The target was an HTH dtxR-type domain-containing protein from Hornefia, possibly a single domain of it.

Target sequence: MKLTSSHLKYLLAIYEIAKETPEVSSSGIARKLSVSKPSVSTMLVSLQERGFLVKERYGKVHLTDSGYQIARRISENVDTLVDNLPKTGLALTSGEIHAIACIVATEMPDKNFTSV

Starting nanobody, numbered sequentially like the target: QVQLQESGGGLVQAGGSLRLSCAASGRTFSVYNMGWFRQAPGKEREFVATINADGSSTYYTDSVKGRFTISRDNAKNTVYLQMNSLKPDDTAVYYCAALPVFYGPFDSEEGYEYWGQGTQVTVSS

Backbone model:
């Protein structure tokens, strides 16, 4: 219920990294989100305490079933936006389309994972 | 489209300071992490510094830590690089570049979609 947009951005980032490589590291998260390593560490503790991920040996991170379900729903919304933003006629690059989609999906998420 | 235009380069003696500016044109500045890269003669272009889209986080290559400061003014669509305690090894063409948020990594050229023309910085001994 009490997930912030920042929580959702981290879950989405972990999900996207996991598509590219089987191992998600805290340094990889920091580089993808352009945030400090201490900020990543603090957020990973918070997300682990909430049951959305686990920290493993050697700095590895993986989503729990609960974290995966949330990240997948966000990613589906991102995919929908990516498919439809070009239809608006705005001259956007693929990087801009993805950035806008991620911002919208994490700042205006489905009601189900920001309430209850 | 985004256009980036650097300014503030020049000749300075070792130990001196310069402030580079990078003006961005376009309505999408807020979706970009911004970076500075540099290319010395005969070398590959290398990462110098980055600042994320809201200005809350910065990174520096080790050789410039403590001497260079990156900042941004989103109201003016401008990024700055304050370069202090300059050394001859800092001599290079400096490039401003824009990386979409969520598109990382910030320290590699591949994701950067827009680049300025470069501004020459020359540090004499």

All structures and binding outcomes here were computed, and none was measured in an assay.

## Trial 1

The binder received Val31→Ile + Tyr32→Phe + Phe106→Tyr. In CDR1, Val31 had grazed target Ile103, and Tyr32 had packed against and hydrogen-bonded to target Glu96. In CDR3, Phe106 had rested on target Arg31. According to the prediction, the variant bound better than the starting design, and it became the parent.

Ile31 now packed on target Ile103, Phe32 kept the packing but lost the hydrogen bond, and Tyr106 stayed on target Arg31. The longer aliphatic side chain at 31 plausibly helped, though no mutation was tested alone.

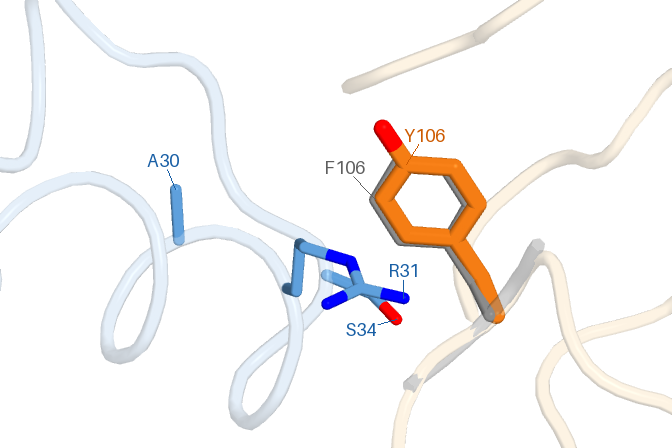
Phe106→Tyr with target Ala30, Arg31 and Ser34; the old side chain is gray, the new one orange and the target's residues blue. Here and below, any dashes link polar atoms that lie close in one sampled model; the discussion ignores those that don't recur across predictions.

## Trial 2

Ala53→Trp + Pro105→Ser changed a CDR2 residue with no steady target contact and a CDR3 proline lying against target Arg31. The predicted effect on affinity was detrimental, and the parent stayed.

Trp53 found no steady contact, Ser105 only brushed the arginine, and binder Arg27 lost its salt bridge to target Glu96. Interactions seemed to have been given up with too little in return.

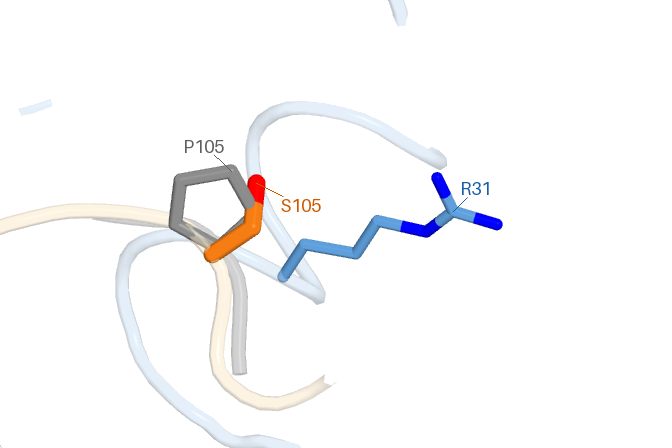
Pro105→Ser with target Arg31.

## Trial 3

Phe32→Tyr + Pro100→Leu restored the original CDR1 tyrosine and replaced a CDR3 proline. Phe32 had packed on target Glu96, and Pro100 on target Gly95. The binder with this pair was predicted to outbind the parent, and both mutations were carried forward.

Tyr32 regained its hydrogen bond, while Leu100 spread across Gly95, Glu96 and Ala99 of the target helix. The pose shifted, and binder Thr28 hydrogen-bonded to target Glu96 as binder Arg27 lost its salt bridge there. Leucine probably suited the space left by the small glycine and alanine, but the hydroxyl may have mattered too.

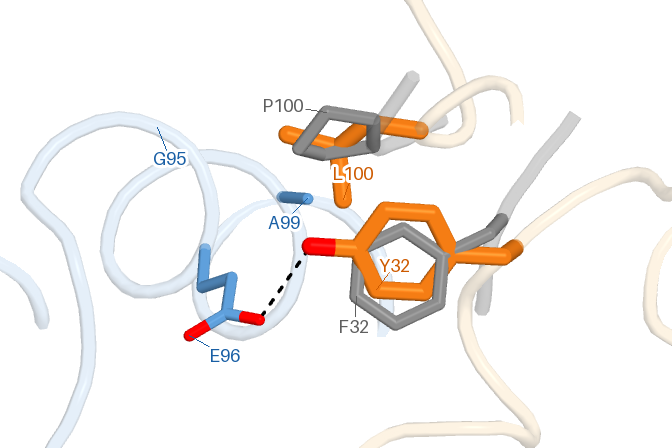
Pro100→Leu + Phe32→Tyr with target Gly95, Glu96 and Ala99.

## Trial 4

Leu99→Lys + Tyr114→Arg put positive charges in CDR3, where Leu99 had only skimmed target Ser34 and Tyr114 target Thr93. The model had this variant binding far worse than the parent, and it was dropped.

No reliable pose emerged. Such light contacts did not explain the loss; either residue may have been supporting the loop's shape.

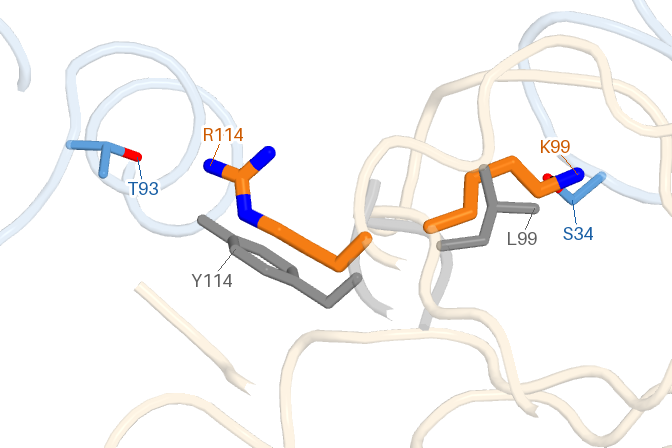
Leu99→Lys + Tyr114→Arg with target Ser34 and Thr93.

## Trial 5

Thr28→Ile + Ile31→Glu altered CDR1. Thr28 had hydrogen-bonded to target Glu96, and Ile31 had packed on target Glu96, Ile100 and Ile103. The expected effect on affinity was strongly detrimental, so neither was kept.

The complex could not be modelled with confidence. Isoleucine has no hydroxyl to offer, and glutamate would have brought charge to a hydrophobic patch beside another acid. Either could have disrupted the site.

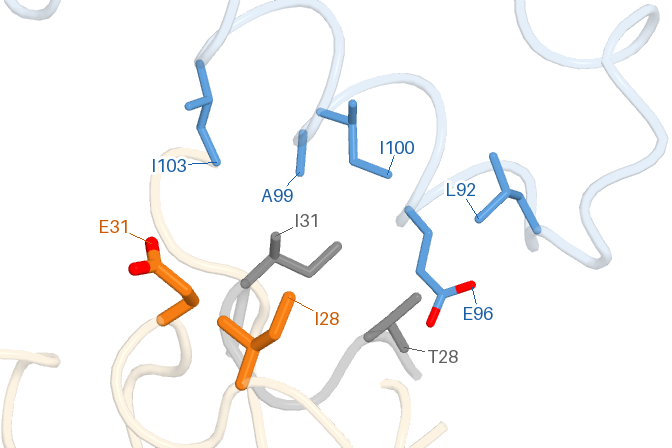
Ile31→Glu + Thr28→Ile with target Leu92, Glu96, Ala99, Ile100 and Ile103.

## Trial 6

Tyr59→Arg + Leu100→Ile replaced a CDR2 ring resting on target Ser36 and the leucine covering target Gly95, Glu96 and Ala99. In the prediction, this binder greatly underperformed the parent, which was retained.

Its placement was uncertain. Isoleucine branches closer to the backbone than leucine and may have fitted the helix poorly, but the loss of the tyrosine could equally have been responsible.

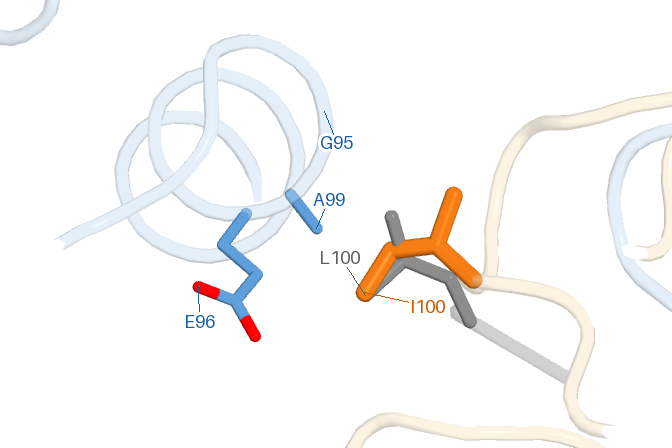
Leu100→Ile with target Gly95, Glu96 and Ala99.

## Trial 7

Leu99→Thr + Val101→Asp + Tyr106→Arg made CDR3 more polar. Leu99 had grazed target Ser34, Val101 had packed on target Ile103, and Tyr106 on target Ser34 and Val35. According to the prediction, the variant bound far worse than the parent, and it was set aside.

The pose moved. Thr99 and Asp101 made no steady contact, Arg106 hydrogen-bonded to the backbone of target Lys32, and binder Thr28 and Ile31 stopped packing on target Glu96. The new contacts apparently did not repay the lost packing.

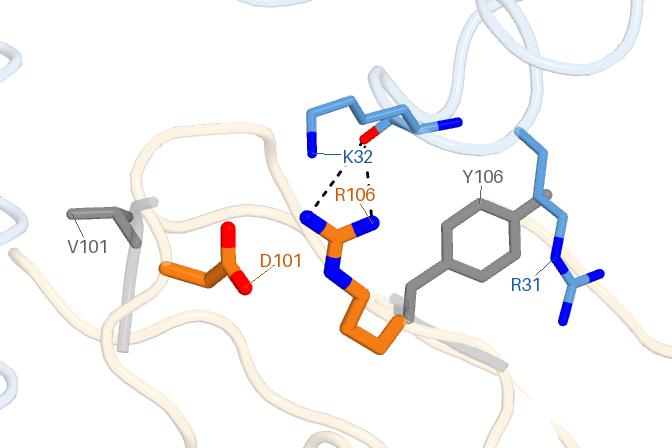
Tyr106→Arg + Val101→Asp with target Arg31 and Lys32, the old binder laid onto the new pose.

## Trial 8

Asn33→Pro + Tyr59→Met changed two residues facing one target loop: CDR1 Asn33 had hydrogen-bonded to its Ser34, and Tyr59 had packed on its Ser36. The computed effect on affinity was severely detrimental, leaving the parent in place.

There was no dependable pose. Proline cannot supply asparagine's hydrogen bond and restricts the backbone, while methionine lacks tyrosine's ring and hydroxyl, so the hold on this loop probably weakened.

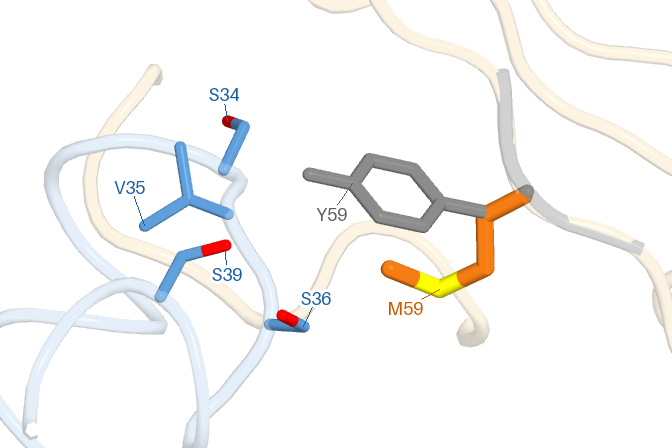
Tyr59→Met with target Ser34, Val35, Ser36 and Ser39, the variant laid onto the parent's pose.

## Trial 9

Leu99→Met + Tyr103→Asp + Gly104→Asp all fell in CDR3. Leu99 had brushed target Ser34. Tyr103 had hydrogen-bonded to target His98 and, backbone to backbone, to target Lys32, while the Gly104 backbone had bonded to target Arg31 and Ser34. This binder was predicted to fall far short of the parent and was discarded.

No convincing complex formed in the model. Acids might seem suited to the target's basic residues here, but these contacts ran mostly through the backbone, which a side chain at 104 may have distorted.

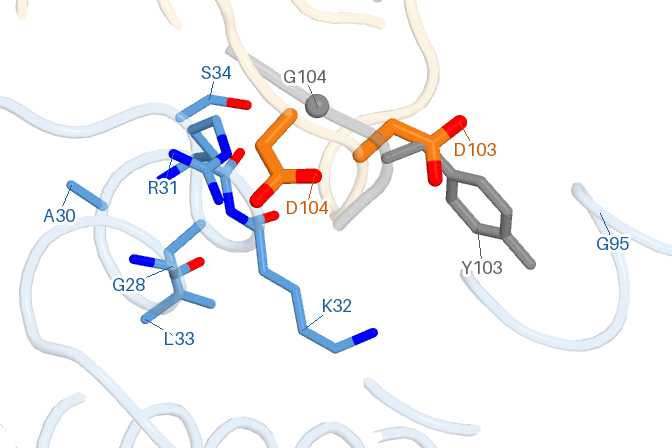
Gly104→Asp + Tyr103→Asp with target Arg31, Lys32, Leu33 and Ser34, the variant laid onto the parent's pose.

## Trial 10

Arg27→Leu + Tyr59→Ile replaced a CDR1 residue in light contact with target Leu90 and the tyrosine on target Ser36. Predicted binding was much worse than the parent's, and the pair was not kept.

Leu27 made no steady contact, Ile59 packed on target Val35 instead, and binder Thr28 lost both its packing and its hydrogen bond with target Glu96. That indirect loss may have contributed.

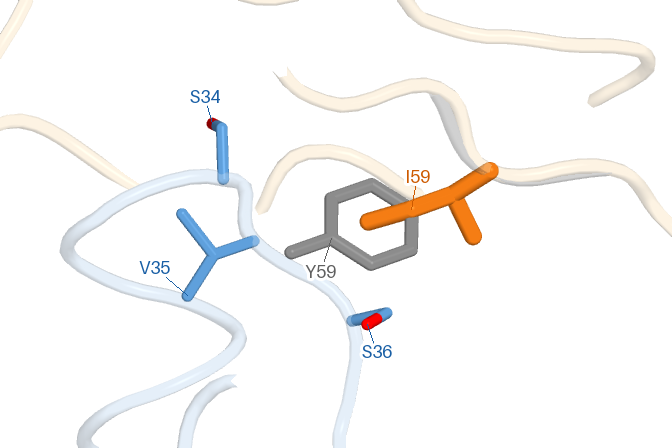
Tyr59→Ile with target Ser34, Val35 and Ser36, the old binder laid onto the new pose.

## Trial 11

Pro105→Ser + Gly111→Asp changed the CDR3 proline lying on target Arg31 and a glycine with no steady target contact. The predicted effect on affinity was beneficial, and this variant became the parent.

Ser105 again only brushed the arginine, but Asp111 formed a salt bridge with it. Binder Tyr59 also gained a hydrogen bond to the backbone of target Ser36. Since Pro105→Ser had been part of a predicted loss in trial 2, the charge pair was the likelier source of the gain, though it was not isolated.

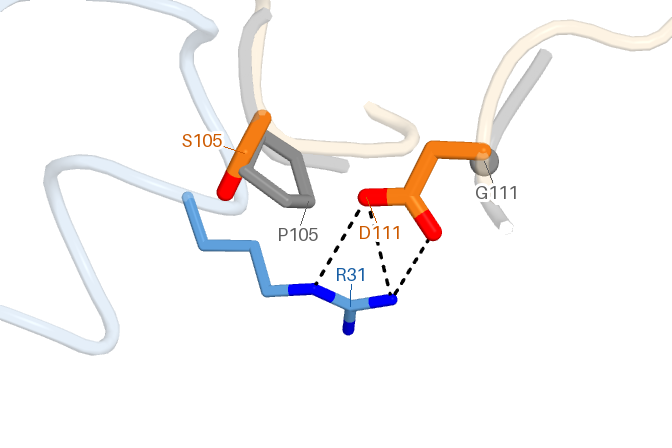
Pro105→Ser + Gly111→Asp with target Arg31.

## Trial 12

Arg27→Phe + Tyr59→His + Leu100→Phe touched all three CDRs. Arg27 had packed on target Leu90, and Leu100 on target Gly95, Glu96 and Ala99. Tyr59 had lain on target Val35 and Ser36, hydrogen-bonding to the latter's backbone. The variant was expected to underperform the parent by a wide margin and was dropped.

Its pose was unresolved. Phenylalanine may have been too bulky against the helix, or histidine too short to stand in for tyrosine.

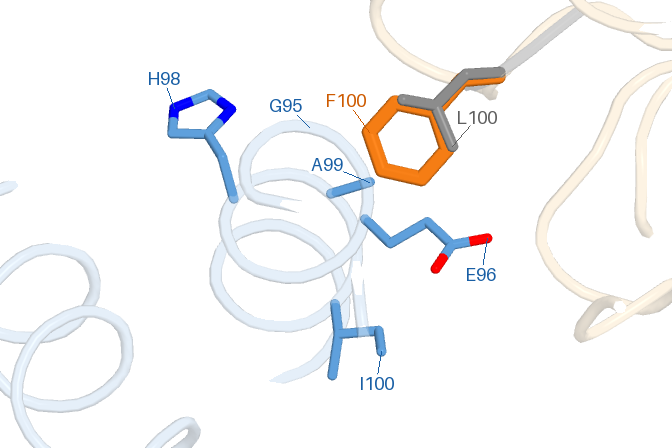
Leu100→Phe with target Gly95, Glu96, His98, Ala99 and Ile100, the variant laid onto the parent's pose.

## Trial 13

Ile31→Leu + Gly104→Glu replaced the isoleucine on target Glu96, Ile100 and Ile103, and the glycine whose backbone had bonded to target Ser34. According to the prediction, the variant bound far worse than the parent, which stayed.

No trustworthy pose was found. Losing glycine was the more drastic change and echoed trial 9, although leucine's different shape could also have spoiled the fit.

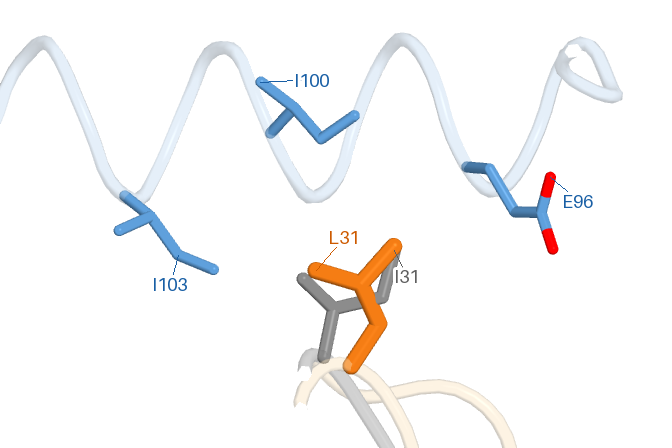
Ile31→Leu with target Glu96, Ile100 and Ile103.

## Trial 14

Thr28→Ile + Leu99→Tyr + Gly104→Val enlarged three binder residues. Thr28 had hydrogen-bonded to target Glu96, Leu99 had skimmed target Ser34, and the Gly104 backbone had bonded to that serine. The modelled effect on affinity was strongly detrimental, and none was carried forward.

The binder again lacked a reliable placement. Each position had featured in earlier predicted losses, so the cause was ambiguous, but the result fitted a need for glycine at 104 regardless of the replacement's charge.

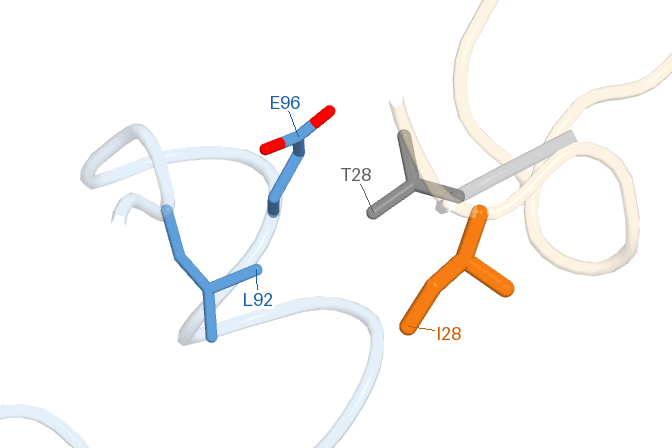
Thr28→Ile with target Leu92 and Glu96, the variant laid onto the parent's pose.

## Trial 15

Arg27→Trp + Thr28→Tyr + Tyr106→His replaced binder residues that had packed on target Leu90, Glu96 and Val35 respectively, with Thr28 also donating a hydrogen bond. This binder was predicted to trail the parent badly and was not kept.

Trp27 had no steady contact, Tyr28 lay on target Leu92 instead of Glu96, and His106 only grazed target Ser34 and Val35. Binder Tyr32 also stopped packing on target Glu96. The large CDR1 rings probably disturbed the arrangement around that glutamate.

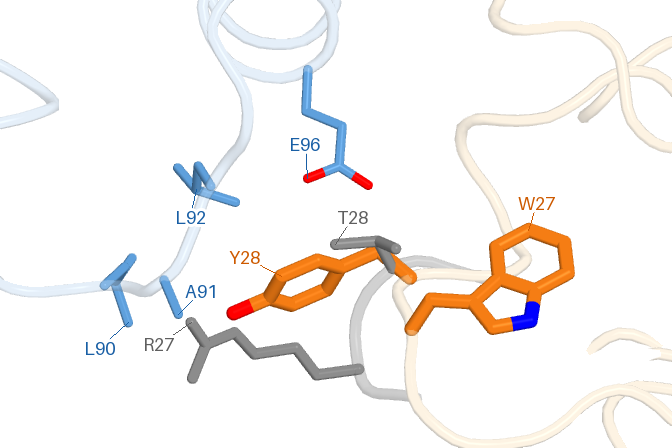
Thr28→Tyr + Arg27→Trp with target Leu90, Ala91, Leu92 and Glu96.

## The best design and what the predictions favored

The best design came from trial 11 and was predicted to bind far better than the start, with a confidently modelled interface. It carried Val31→Ile + Pro100→Leu + Pro105→Ser + Phe106→Tyr + Gly111→Asp.

Final sequence: QVQLQESGGGLVQAGGSLRLSCAASGRTFSIYNMGWFRQAPGKEREFVATINADGSSTYYTDSVKGRFTISRDNAKNTVYLQMNSLKPDDTAVYYCAALLVFYGSYDSEEDYEYWGQGTQVTVSS

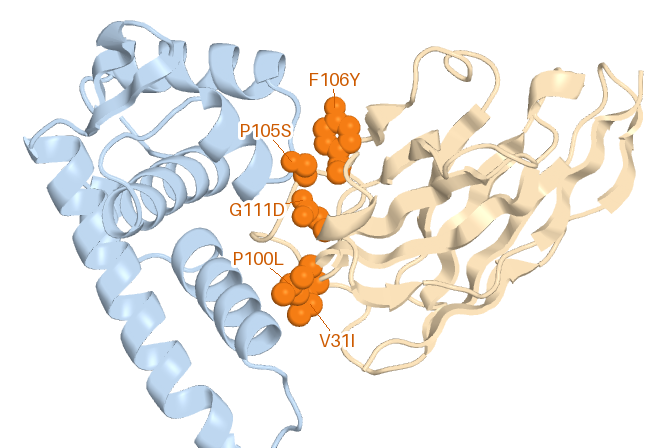
The final complex, with the target pale blue, the binder pale orange and side chains that differ from the start as orange spheres.

On the target helix running from Gly95 to Ile103, the predictions favored aliphatic packing by binder Ile31 and Leu100, with the hydroxyls of Thr28 and Tyr32 bonding to target Glu96. Binder Phe102, never mutated, packed on target Lys9, Leu33, Ala99, Cys102 and Ile103, and binder Arg27 rested on target Leu90.

Along the target stretch from Arg31 to Ser36, they favored backbone hydrogen bonds from binder Tyr103 and Gly104, a polar Asn33 facing target Ser34, tyrosines at 59 and 106 against target Val35, and an acid at 111 to pair with target Arg31.

They disfavored charge at binder positions 31 and 101, large rings at 27, 28 and 100, and every tested replacement of Tyr59, Leu99 or Gly104. Even swaps between leucine and isoleucine at 31 and 100 accompanied large predicted losses. Because mutations always came in groups, these preferences were inferences from combinations, and none was established for a single residue.